# Substitutions in a minibinder against VacJ

The target was VacJ from Oceanospirillales.

Target sequence: MKLINRSGFAVLPRQPFVDWASQQQDELNQPMSLDEHRAEGSVYLTEEFHSETDVSQQLALHYENIFANELAAWDEFGDHWPQNRTLELFLQWFDVTPQVLAVDLLQTPLMLAPLED

Starting minibinder sequence: REHLKYRDVVAALSSPEGIERLIERLERIKAKNPNSDLPEIIIQQLRAVQETGAAKDPRVIRLINRLLRKLVRPYKDQPEVIELLRFLKDVANQ

In silico complex, binder last:
């Protein structure tokens, strides 16, 4: 296993995101429940946290990109995204849990893909 | 422009031939985009679906759809990505 020089956020959706995502349906897509959405949450790696100040600073720096990435999963071109994406709105839509250490349990190198800026 | 739709992915995954043709399209995108592992990540998911028979599991379909959207969003103007989207629409209309 390998220790990674990253901290991170576990990001799980709350009901407002789930409600918004349900509006992005097509004909065959059954609405996902809150529990189903939360079972398919994401981890976002950040610079290492050395204090609570670092946690707040990393969240302030990255929440817009996290929000956009979560929205893009349901609306890839942004046509229906909420317009005023403040940190306050982000925290209403997502549960964000800081994690201090990241450990890769595998021996193989990571596969990597650039996403949008 | 057309959004990638969940129903198009369902249609492509409904047969072994659909999955194999989707893999072939992704191999072309992989060849044109050496700096991204995303085409290979999707190909590995599709091959795992073939081996396990999980092609109708909604969680698997959602993951593949989510990964395809991440691929389409930055590369929407590449001919190989346009061809992928056209293939998905064609399969869905059969």
């Amino acid at each position: 296993m390998k220790l990674i020089n990253r901290s991170g956020f576990a990001v799980l959706p709350r009901q407002p995101f789930v409600d918004w995502a349900s509006q992005q349906q097509d004909e065959l897509n059954q609405p996902m429940s809150l529990d189903e959405h939360r079972a398919e949450g994401s981890v976002y790696l950040t610079e290492e946290f050395h204090s609570e100040t670092d946690v707040s600073q990393q969240l302030a720096l990255h929440y817009e990109n996290i929000f956009a990435n979560e929205l893009a999963a349901w609306d890839e071109f942004g046509d229906h995204w909420p317009q005023n994406r403040t940190l306050e709105l982000f925290l209403q839509w997502f549960d964000v849990t800081p994690q201090v250490l990241a450990v890769d349990l595998l021996q193989t190198p990571l596969m990597l893909a650039p996403l949008e800026d | 422009r057309e959004h990638l739709k969940y129903r198009d992915v369902v249609a492509a995954l409904s047969s072994p031939e659909g999955i194999e043709r989707l893999i072939e399209r992704l191999e072309r995108i992989k060849a044109k985009n050496p700096n991204s592992d995303l085409p290979e990540i999707i190909i590995q998911q599709l091959r795992a679906v073939q081996e396990t028979g999980a092609a109708k599991d909604p969680r698997v379909i959602r993951l593949i759809n989510r990964l395809l959207r991440k691929l389409v969003r930055p590369y929407k103007d590449q001919p190989e990505v346009i061809e992928l989207l056209r293939f998905l629409k064609d399969v869905a209309n059969q």

All structures and outcomes here were computed, so every statement about binding is a prediction, not a measurement.

## Binder helices 1, 3 and 4 and an adjoining loop

The first mutant, with binder substitutions S36→Y and V72→T, scored far below the starting design, which remained the reference (the best design so far). Loop residue S36 had only grazed target L112, A113 and P114, and tyrosine rested against the last two. In helix 4, threonine gave up valine's faint contact with target F77. Binder R62 gained a hydrogen bond to target N29, but binder L4 and R69 lost theirs to target E76 and W74, respectively. Neither substitution could be blamed alone.

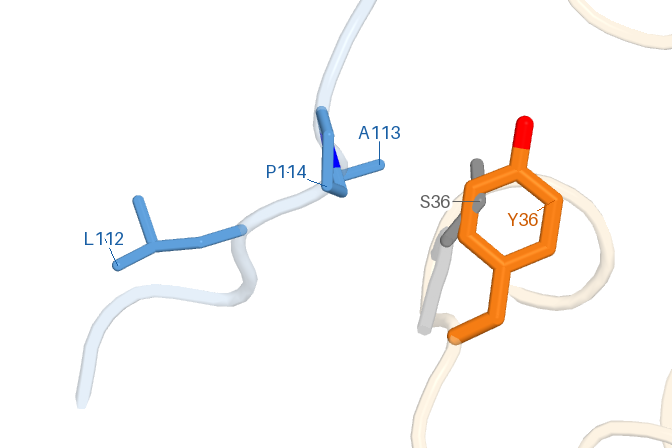
S36→Y beside target L112, A113 and P114, with the old side chain gray, the new one orange and target residues blue. Throughout, dashed lines are the polar contacts of just the one model drawn; the text counts only contacts that most of the models share.

Y6→R with Q44→W scored below the reference. In helix 1, arginine kept the backbone hydrogen bond to target D26 but traded tyrosine's packing on target L28 and N29 for contact with target W74. In helix 3, tryptophan lay against target M111, as glutamine had. Removing the ring at position 6 may have been the cost, although the pairing left that open.

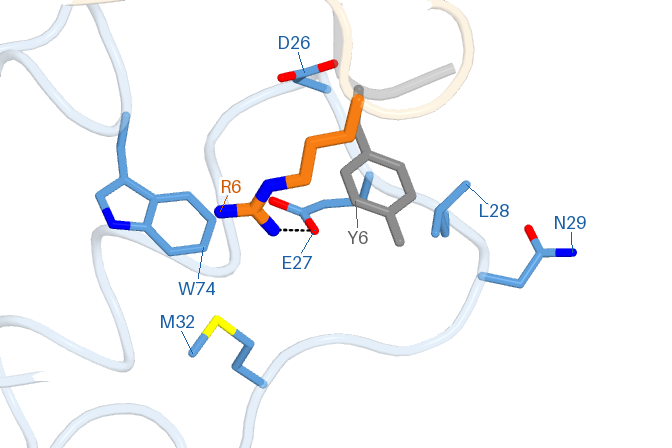
Y6→R with target D26, E27, L28, N29, M32 and W74.

Pairing Q44→W with R66→Y gave a mutant that scored far below the reference. This time W44 had no stable contact with the target. Y66, in helix 4, kept arginine's contact with target A73 and added packing and a hydrogen bond with target N69. Despite further new packing elsewhere, binder D37 lost its hydrogen bonds to the backbone of target L112. Those bonds may have mattered more than the added surface contact.

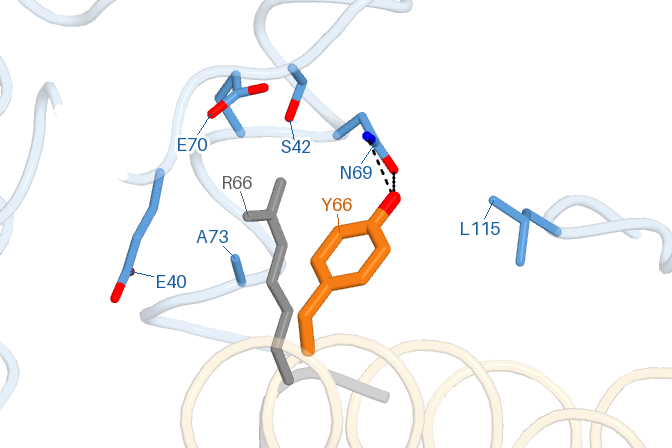
R66→Y with target E40, S42, N69, E70, A73 and L115.

## Binder position 73 and the start of helix 3

The mutant carrying K5→Y and R73→N scored far below the reference and had no reliably predicted binding pose. K5, in the N-terminal loop, had only brushed target D26. R73, in helix 4, had packed against target A72, E76 and W81, hydrogen-bonded to the E76 backbone and formed a salt bridge with target E116. Short, neutral asparagine could hardly span that site, making it the likelier cause.

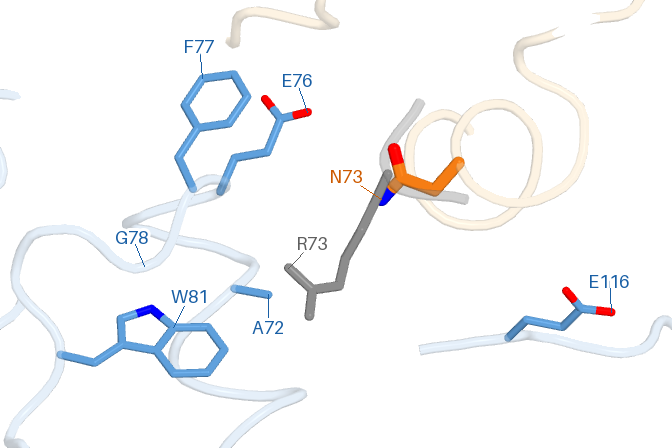
R73→N with target A72, E76, F77, G78, W81 and E116.

S36→A with R73→K also scored far below the reference. The model could not place this binder with confidence, so no new contacts could be read. S36 had contributed little direct contact, and lysine preserved the charge at position 73. If lysine was responsible, the site needed more than charge, perhaps arginine's flat guanidinium group and its several hydrogen-bond donors.

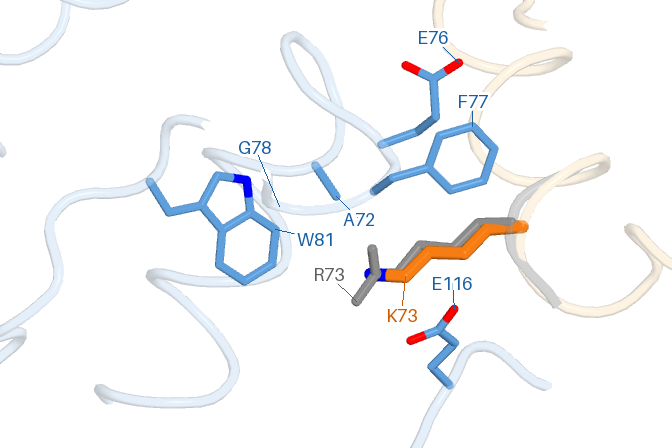
R73→K laid onto the earlier design's pose, with target A72, E76, F77, G78, W81 and E116.

Two helix 3 substitutions, L38→Y and E40→P, together scored far below the reference, again without a dependable pose. Binder L38 had lain at the edge of target A113, and binder E40 had packed on target M111. Proline lacks a backbone amide hydrogen and may have distorted the helix, though the bulkier tyrosine could also have interfered.

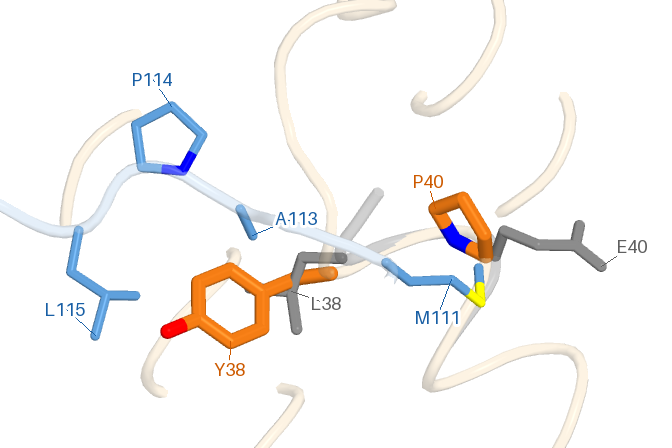
L38→Y and E40→P laid onto the earlier design's pose, with target M111, A113, P114 and L115.

With D37→N and R73→Q, the mutant scored far below the reference. N37 still packed on target M111 and L112, added A113 and retained a hydrogen bond to the L112 backbone, but the bond joining the two main chains disappeared. Q73 kept only the hydrogen bond to the backbone of target E76, losing arginine's packing and salt bridge. Both sites lost interactions, so either could have contributed.

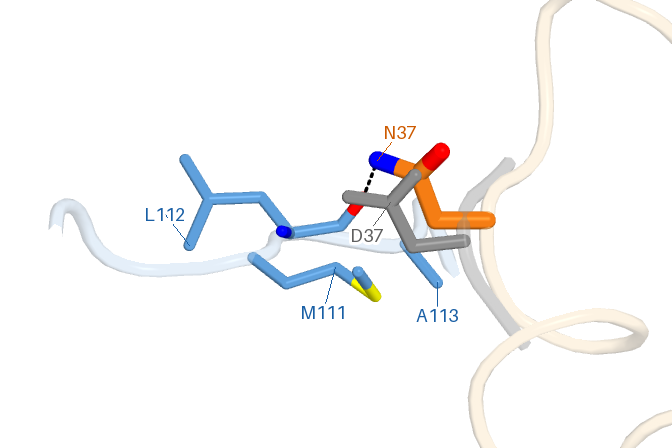
D37→N with target M111, L112 and A113.

## Binder helix 5, the helix 4 face and their surroundings

I82→E scored about level with the reference and was not carried forward. Neither isoleucine nor glutamate at this helix 5 position made steady contact with the target, which probably explained why such a large chemical change mattered so little.

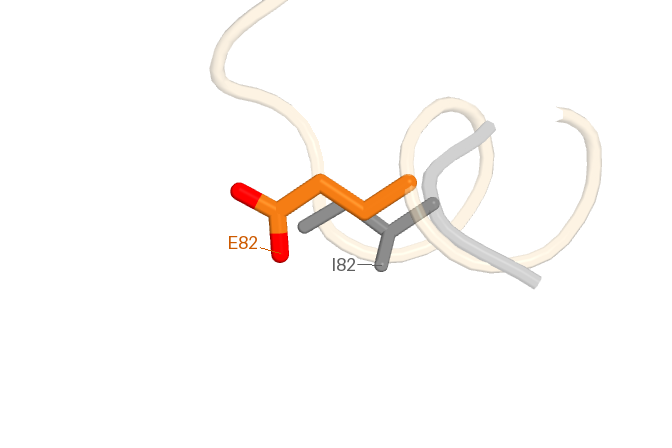
I82→E, with no target residue close enough to be drawn.

The Y6→V and L38→E mutant scored far below the reference, and its placement on the target was uncertain. Y6 had packed on target L28 and N29, while L38 had only skimmed target A113. Valine offered less surface than tyrosine and suits a helix poorly, and glutamate put a charge beside a largely nonpolar target loop. Either was a plausible cause.

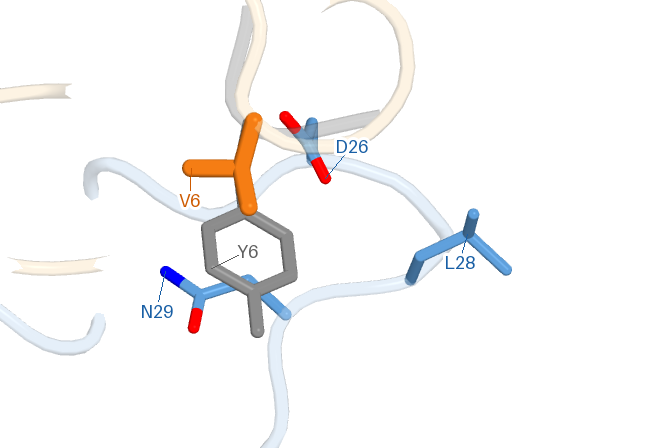
Y6→V laid onto the earlier design's pose, with target D26, L28 and N29.

On its own, R62→H scored below the reference. This helix 4 arginine had packed on target M32 and formed a salt bridge with target E40. Histidine kept the M32 contact and added target W74, but lost the bridge. The position apparently favored a long, positively charged side chain over extra ring packing.

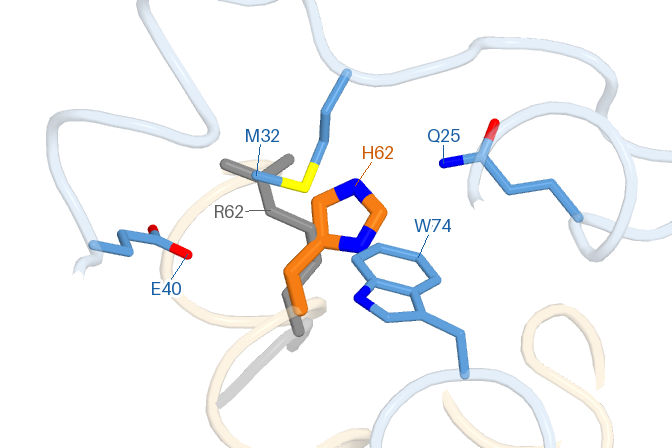
R62→H with target Q25, M32, E40 and W74.

D37→L combined with R66→K scored below the reference. Leucine preserved packing on target M111 and L112 but lost both kinds of hydrogen bond to the L112 backbone. Lysine stayed on target A73, reached target W74 and formed a salt bridge with target E40. Since position 66 gained contacts, the polar losses at position 37 were the more likely explanation.

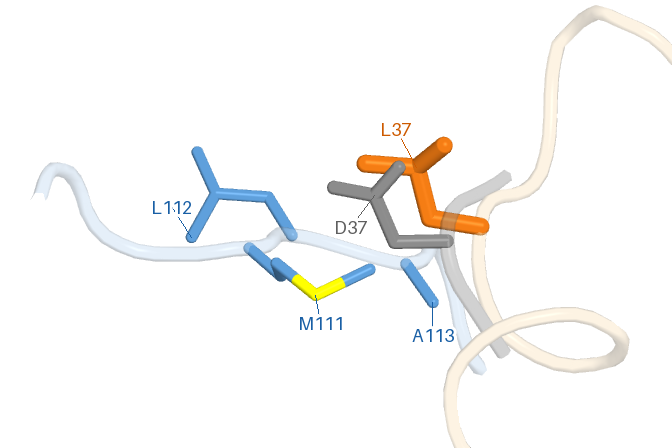
D37→L with target M111, L112 and A113.

## The binder's N-terminal region and helix 4

K5→Y with A12→V scored above the reference and replaced it, carrying both substitutions forward. Tyrosine packed against target D26, which lysine had scarcely reached. Position 12, in helix 1, had no steady target contact before or after, and binder R69 lost its hydrogen bond to the backbone of target W74. The ring's broader surface was the visible gain, though an indirect effect of valine remained possible. The result also pointed to R73→N as the problem in the earlier K5→Y mutant.

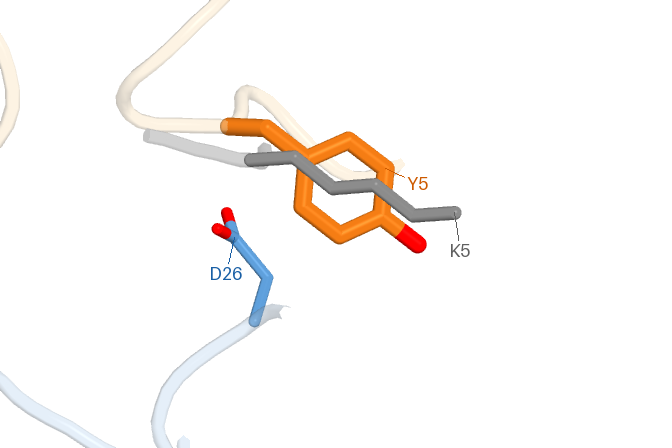
K5→Y beside target D26.

Added to that design, P74→V scored above it and became the next reference. Proline, in helix 4, had rested on target E116, whereas valine packed on target L115, a better match for a nonpolar side chain. Binder V72 also settled against target F77, and binder R7 gained packing and a salt bridge with target D26. Restoring a backbone amide hydrogen may have eased the helix into a better fit, although the distant gains had no direct explanation.

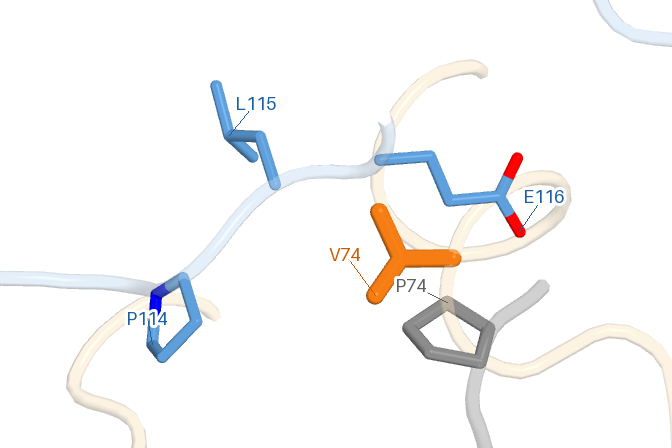
P74→V with target P114, L115 and E116.

Y5→R scored below the new reference. Arginine made only marginal contact with target D26, where tyrosine had packed, and formed no salt bridge despite the complementary charge. Neighboring contacts shifted: binder H3 moved from target E76 to F77, binder R7 moved its packing from target D26 to E27, and binder Y6 gained target L28. This single substitution supported a contribution from the ring at position 5.

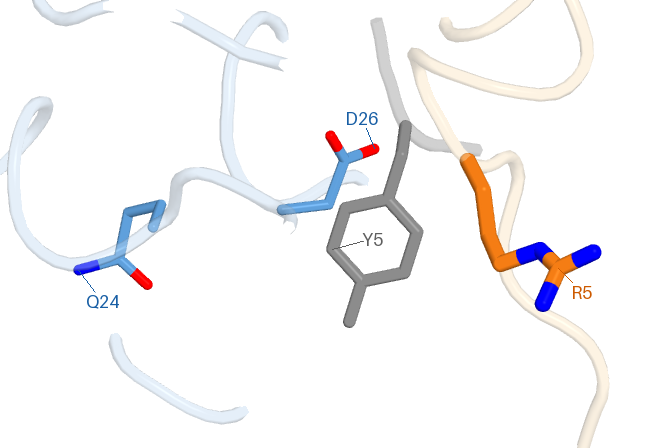
Y5→R with target Q24 and D26.

The R73→Y mutant scored below the reference. Tyrosine reproduced arginine's packing on target A72, E76 and W81, and binder V72 gained contact with target E76, but the hydrogen bond from position 73 to the E76 backbone was lost. R73 no longer showed its salt bridge to target E116 in this reference. Together with the glutamine mutant, this suggested that the site needed both packing and the hydrogen bond.

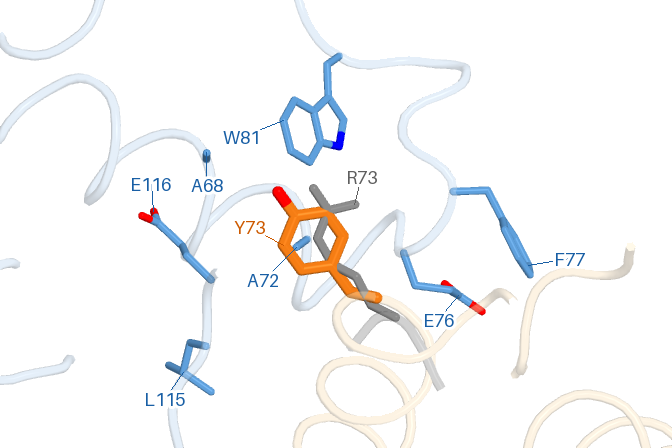
R73→Y with target A68, A72, E76, F77, W81, L115 and E116.

R1→Y together with R62→Y scored far below the reference and yielded no trustworthy pose. R1, at the binder's N-terminus, had packed on target F77, and R62 had engaged target M32 and E40. Tyrosine could not supply the salt bridge to target E40, echoing the histidine result. The pair also removed two positive charges facing an acidic target, and their separate effects remained unknown.

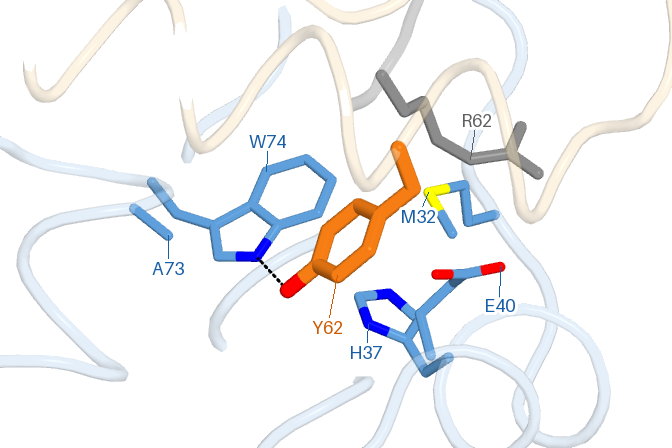
R62→Y with target M32, H37, E40, A73 and W74.

## The whole interface

The best design carried K5→Y, A12→V and P74→V. It scored far above the starting design, and its interface was confidently predicted.

Final sequence: REHLYYRDVVAVLSSPEGIERLIERLERIKAKNPNSDLPEIIIQQLRAVQETGAAKDPRVIRLINRLLRKLVRVYKDQPEVIELLRFLKDVANQ

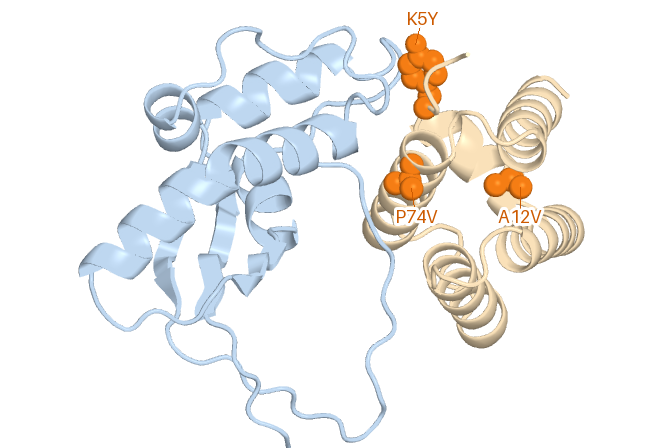
The final complex, with the target pale blue, the binder pale orange and side chains that differ from the start as orange spheres.

The predictions favored arginine at two anchors on binder helix 4. R73 combined packing on target A72, E76 and W81 with a hydrogen bond to the E76 backbone, while R62 paired with target E40 and lay against target M32. Between them, binder R66 also bridged to target E40, and binder R69 and K70 hydrogen-bonded to target A73 and N69, respectively. Nonpolar valines at binder positions 72 and 74 suited target F77 and L115.

At the binder's N-terminus, the predictions favored tyrosine over arginine at position 5, against target D26. Binder Y6 and R7 supported that patch, while binder R1, H3 and L4 held target E76 and F77. On helix 3, binder D37 hydrogen-bonded to the backbone of target L112, with binder I41 and Q44 against target M111. The evidence for keeping Y6 and D37 came only from paired substitutions.

The predictions argued against replacing either arginine anchor, restoring proline at binder position 74, or trading hydrogen bonds to the target's backbone for extra bulk. Positive charge was favored where it came with a well-placed contact, and an acidic neighbor alone was not enough.